Interviewer: What is the target?

Designer: An asparagine synthase-related protein from Campylobacter concisus, possibly just one domain of it.

Interviewer: The target's sequence is: MTKLEILKNDIKKLGNLAVAFSGGVDSSLLLKVAADVLGENTLALTVKSPYMSLREIDEAVEFAKFYGIRHEIFEVGIADEIKL

The starting design, a 79-residue minibinder, is: SNEVVSERTSVERAGGYVFRFFLRRRADGTIAVRAYMRPEDEDEDEDEEGLEPVDLATMSRRERRAFMAALLRQALEQQ

The predicted pose of the binder on its target:
């Protein structure tokens, strides 16, 4: 049994999966494999902070959009007038 | 400005910490998160006592890992 087949089986057992996604090679591979196995039960999650480049966020968004993967972007550490 | 279209809160436990999230979904689909945290306490019955604001710039690696796990968990629960 290949490493890929083992990974796919492990993902299938989870039933759904959220992946912390910054657009890096390793997380992109995991996300794509998860989406292939779980379809709509795969969620990409990107945390946008003041210290993260807009280019990295744009690349993550483009990847998820291209493969039709559900993607949520969370902004943390913004001086939100709501709480400050 | 990007208007808030819905709000929710959640409490999650991960990595030995308790997190409280205040989440506001914006019209463009992004989610503004205000988060508070404290060490998971064996005897605490009060969810809001001792919670401190999360600061991504000053969190330890352990705290950051726990924060991400908690955030991922709450996000899956909303699906």

Where does it sit?

Designer: Along the edge of a sheet. The binder's third strand pairs with the backbone of target I73 and E75, while its helix covers nonpolar target residues such as A18, L45 and F74. The structures and binding effects I describe may be plausible, but they are computed, not measured.

Interviewer: Each mutant is an edit of the running best. What does R24L do, in the binder's second strand?

Designer: It is predicted to bind worse. Leucine rests against target I82 just as arginine does, so the contacts don't explain the drop.

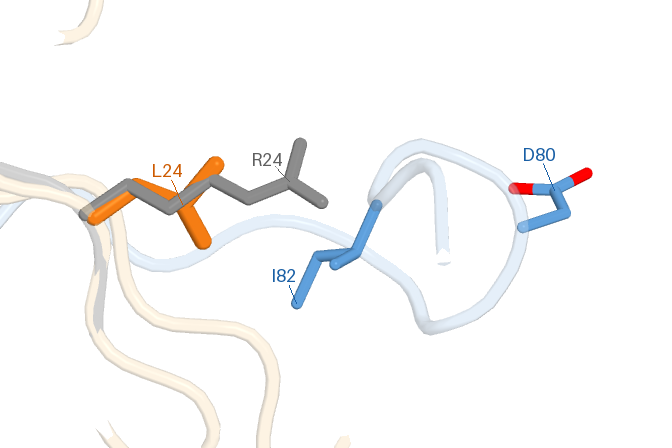
Binder edit R24L near target D80 and I82, with the old side chain gray, the new one orange and target residues blue. Only one of the repeated predictions is pictured each time, with dashes for its possible hydrogen bonds; the text counts only contacts that most of the models share.

Interviewer: What about L56R, in a binder loop?

Designer: The prediction is about level, so leucine stays. Both side chains lie against target V76, and binder M68 adds a contact with target A20. Arginine's long carbon stem may stand in for leucine.

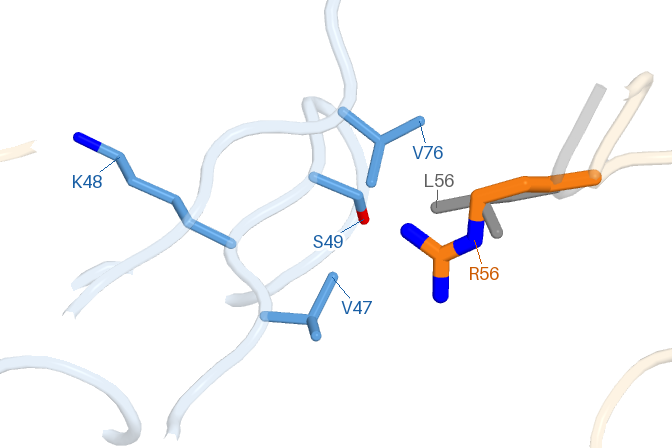
Binder edit L56R with target V47, K48, S49 and V76.

Interviewer: And L71Y, in the binder's helix?

Designer: That comes out far behind in the prediction. Leucine nestles against target L45 and F74, whereas the tyrosine mutant has no reliable placement on the target. The larger ring and its hydroxyl probably don't fit this nonpolar space.

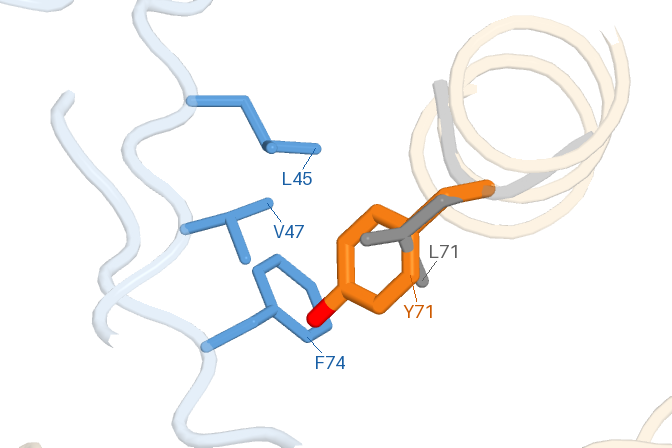
Binder edit L71Y, overlaid on the earlier design's pose, with target L45, V47 and F74.

Interviewer: How does L76W fare, further along the helix?

Designer: It is predicted to bind better and becomes the running best. Leucine touches target N16, L17 and A18. Tryptophan gives up L17, keeps the other two and reaches N41 and L43, so its broad ring seems to cover more of this partly polar surface. Binder Q74 and Q78 also come to rest on target F74.

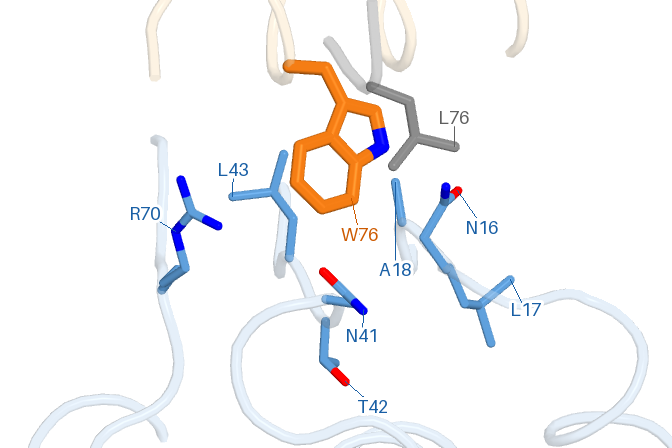
Binder edit L76W with target N16, L17, A18, N41, T42, L43 and R70.

Interviewer: What happens with Q74V, also in the helix?

Designer: It is computed to be roughly neutral and isn't kept. Valine meets target F74 as glutamine does. Binder W76 picks up target T42, while binder L23 loses target F74. A more hydrophobic side chain brings no evident gain here.

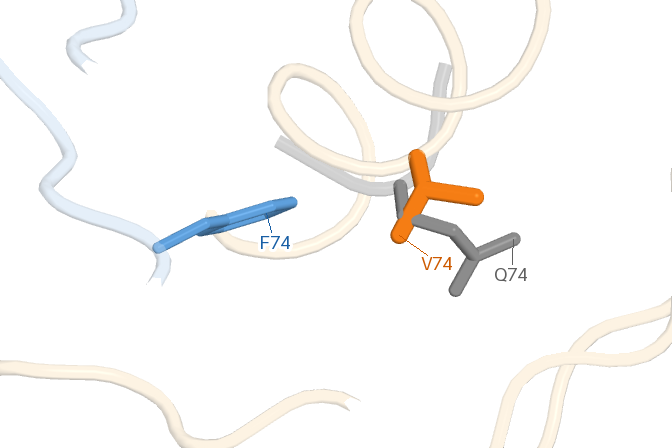
Binder edit Q74V beside target F74.

Interviewer: And L71R?

Designer: This mutant is much less likely to bind, by the model. Leucine sits against target F74 in the running best, but with arginine no convincing complex emerges. Burying a charge is costly, and the tyrosine result suggests that size matters too.

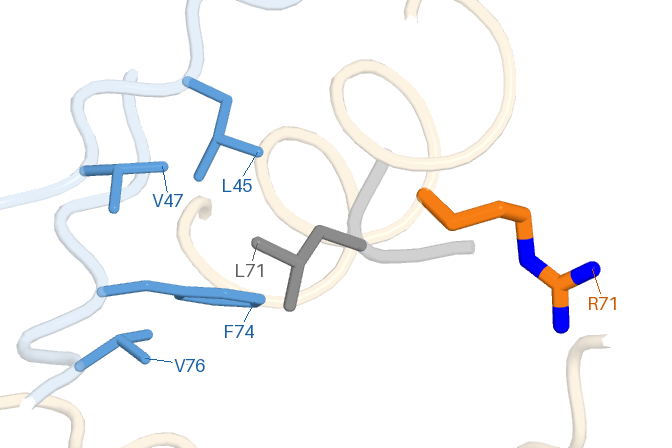
Binder edit L71R, overlaid on the earlier design's pose, with target L45, V47, F74 and V76.

Interviewer: What does A32L do, in the binder's third strand?

Designer: It is computed to be strongly unfavorable. Alanine only grazes target E75, while leucine presses against it. Added contact need not help: a greasy group may crowd that carboxylate or screen it from water, right where the strands pair.

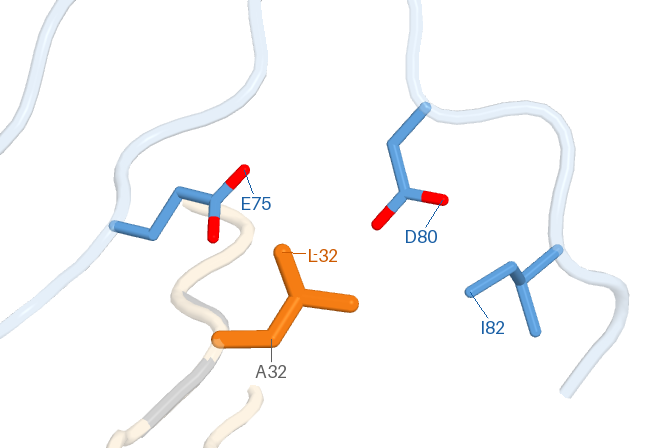
Binder edit A32L with target E75, D80 and I82.

Interviewer: How about R24I?

Designer: It is predicted to bind far worse. In the running best this arginine has no lasting target contact, yet the isoleucine mutant finds no dependable pose. The contacts offer no reason. Since leucine also falls behind, the position may need charge or polarity, perhaps for the binder's own fold.

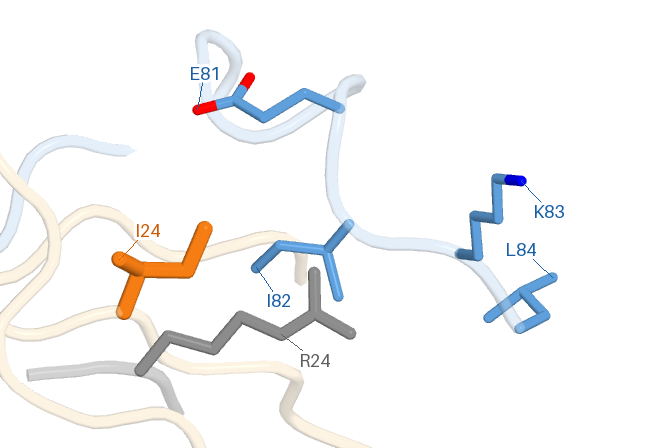
Binder edit R24I with target E81, I82, K83 and L84.

Interviewer: And I31V, in the third strand?

Designer: It comes out ahead in the prediction and is carried forward with W76. Valine keeps isoleucine's backbone hydrogen bonds to target I73 and E75 and its contact with target F74. Binder V33 gains a backbone hydrogen bond to target G77, binder W76 reaches target T42, and binder Q78 meets target E72. Valine is still beta-branched, which suits strands, and having one carbon less may let the pairing settle and extend.

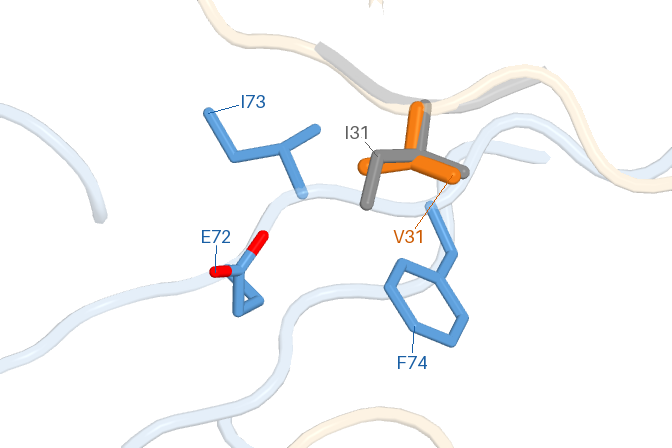
Binder edit I31V with target E72, I73 and F74.

Interviewer: What comes of L72A, in the helix?

Designer: The edit is computed to be unfavorable. Leucine lies on target A18 and L45, while alanine merely brushes those two and L43. Binder M68 gains target L45, but binder Q74, A75 and W76 lose target F74, L45 and A18, respectively. Leucine's bulk appears to help seat the helix.

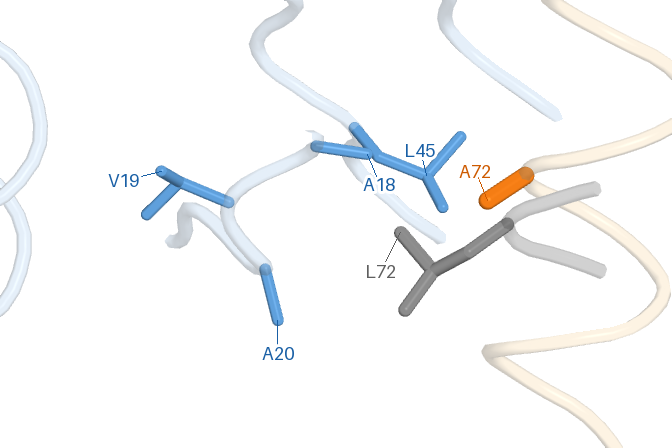
Binder edit L72A with target A18, V19, A20 and L45.

Interviewer: And P39R, in the third strand?

Designer: The model sees essentially no difference in binding, and proline remains. Neither residue makes a sustained contact with the target, which probably explains why so drastic a swap matters so little.

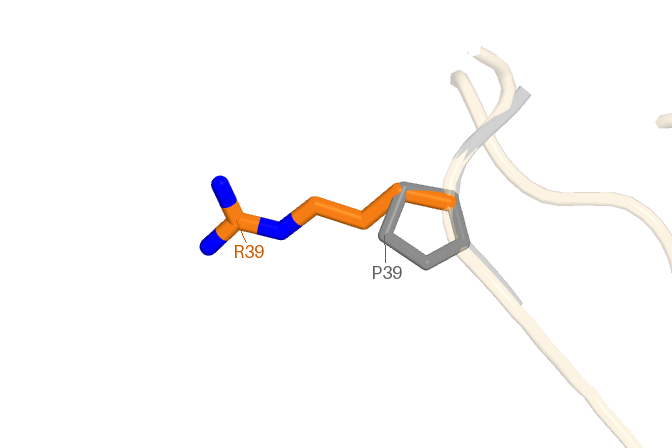
Binder edit P39R, with no target residue close enough to draw.

Interviewer: What about L23A, in the second strand?

Designer: It falls far behind in the prediction. Leucine leans on target F74, and alanine makes no consistent contact. Binder L71 gains target L45 and binder W76 gains target N16, but binder Q74 loses target F74, and binder A75 and Q78 lose target E72. Removing the leucine plausibly leaves a gap beside the aromatic ring and shifts the helix.

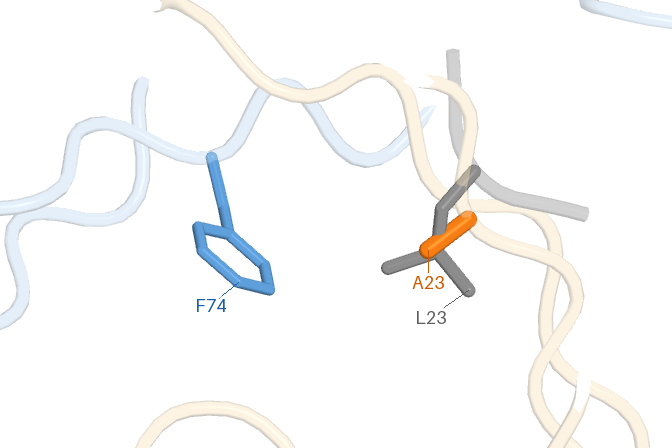
Binder edit L23A beside target F74.

Interviewer: How does R25E fare, on the same strand?

Designer: It is far less likely to bind, by the model. Arginine forms a salt bridge with target E72, and with glutamate the binder's placement becomes uncertain. The likely cause is that an attraction gives way to repulsion between two negative charges.

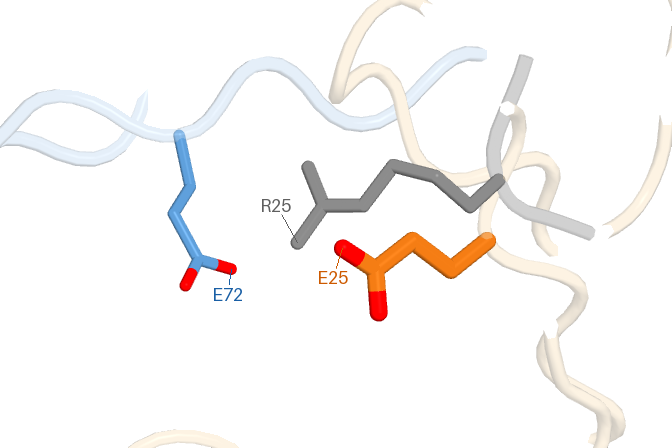
Binder edit R25E beside target E72.

Interviewer: And V33L, in the third strand?

Designer: That mutant is predicted to bind much worse. Leucine retains valine's contacts with target F74 and V76 and the backbone bond to target E75, but loses the bond to target G77. Binder F67, Q74 and A75 lose target V76, F74 and L45, respectively, though binder L71 gains target L45 and binder W76 gains target N16. The longer side chain may disturb both the strand pairing and the helix's fit.

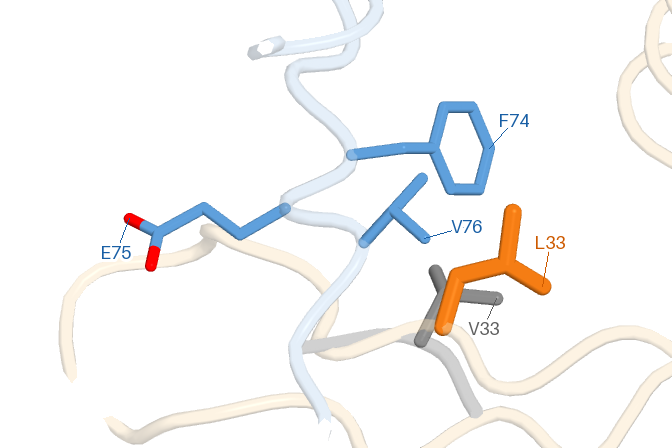
Binder edit V33L with target F74, E75 and V76.

Interviewer: What does A57M do, in a binder loop?

Designer: It is computed to be highly unfavorable. Alanine has no regular target contact in the running best, whereas methionine reaches target Y51. Binder R26 gains a salt bridge to target D80 and binder W76 touches target N16, while binder Q78 loses target E72. Those changes don't account for so large a drop.

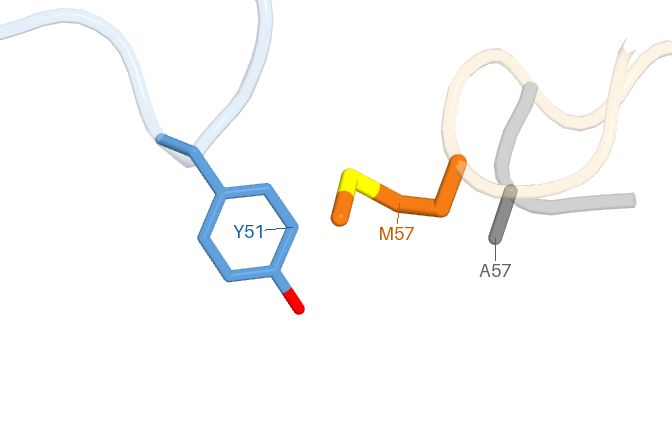
Binder edit A57M beside target Y51.

Interviewer: And M68Y, in the helix?

Designer: It comes out about even in the prediction, so methionine stays. Tyrosine keeps methionine's contact with target V47 and adds A20, and binder W76 touches target N16. There seems to be room for a ring, but no clear reward.

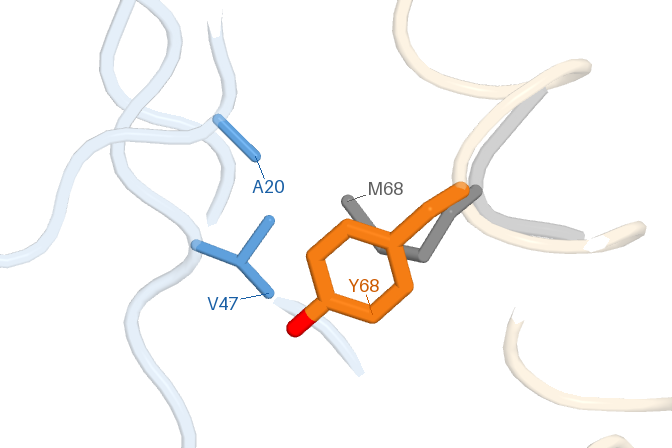
Binder edit M68Y with target A20 and V47.

Interviewer: Which design is best overall?

Designer: The one carrying L76W and I31V. It is predicted to bind far better than the start, with a confidently modelled interface. Its sequence is: SNEVVSERTSVERAGGYVFRFFLRRRADGTVAVRAYMRPEDEDEDEDEEGLEPVDLATMSRRERRAFMAALLRQAWEQQ

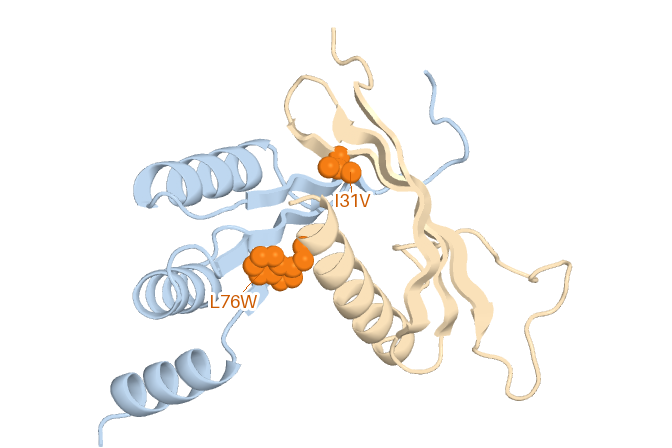
The whole final complex, with the target pale blue, the binder pale orange and the side chains at edits I31V and L76W as orange spheres.

Interviewer: So what does this target want from a binder?

Designer: The predictions favor a strand paired with the backbone of target I73, E75 and G77, with compact valines at binder positions 31 and 33 and a small alanine between them. They favor leucines at binder 23 and 71 against target F74, another at binder 72 over target A18 and L45, and a broad tryptophan at binder 76 reaching target N41 to L43. Binder R25 supplies a positive charge for target E72. Binder R26 likewise pairs with target E75, though no edit tests it.

Binder positions 39, 56, 68 and 74 tolerate the swaps tried. The predictions argue against larger side chains at binder 32, 33, 57 and 71, trimming binder 23 or 72 to alanine, hydrophobic replacements for binder R24, and a negative charge facing target E72.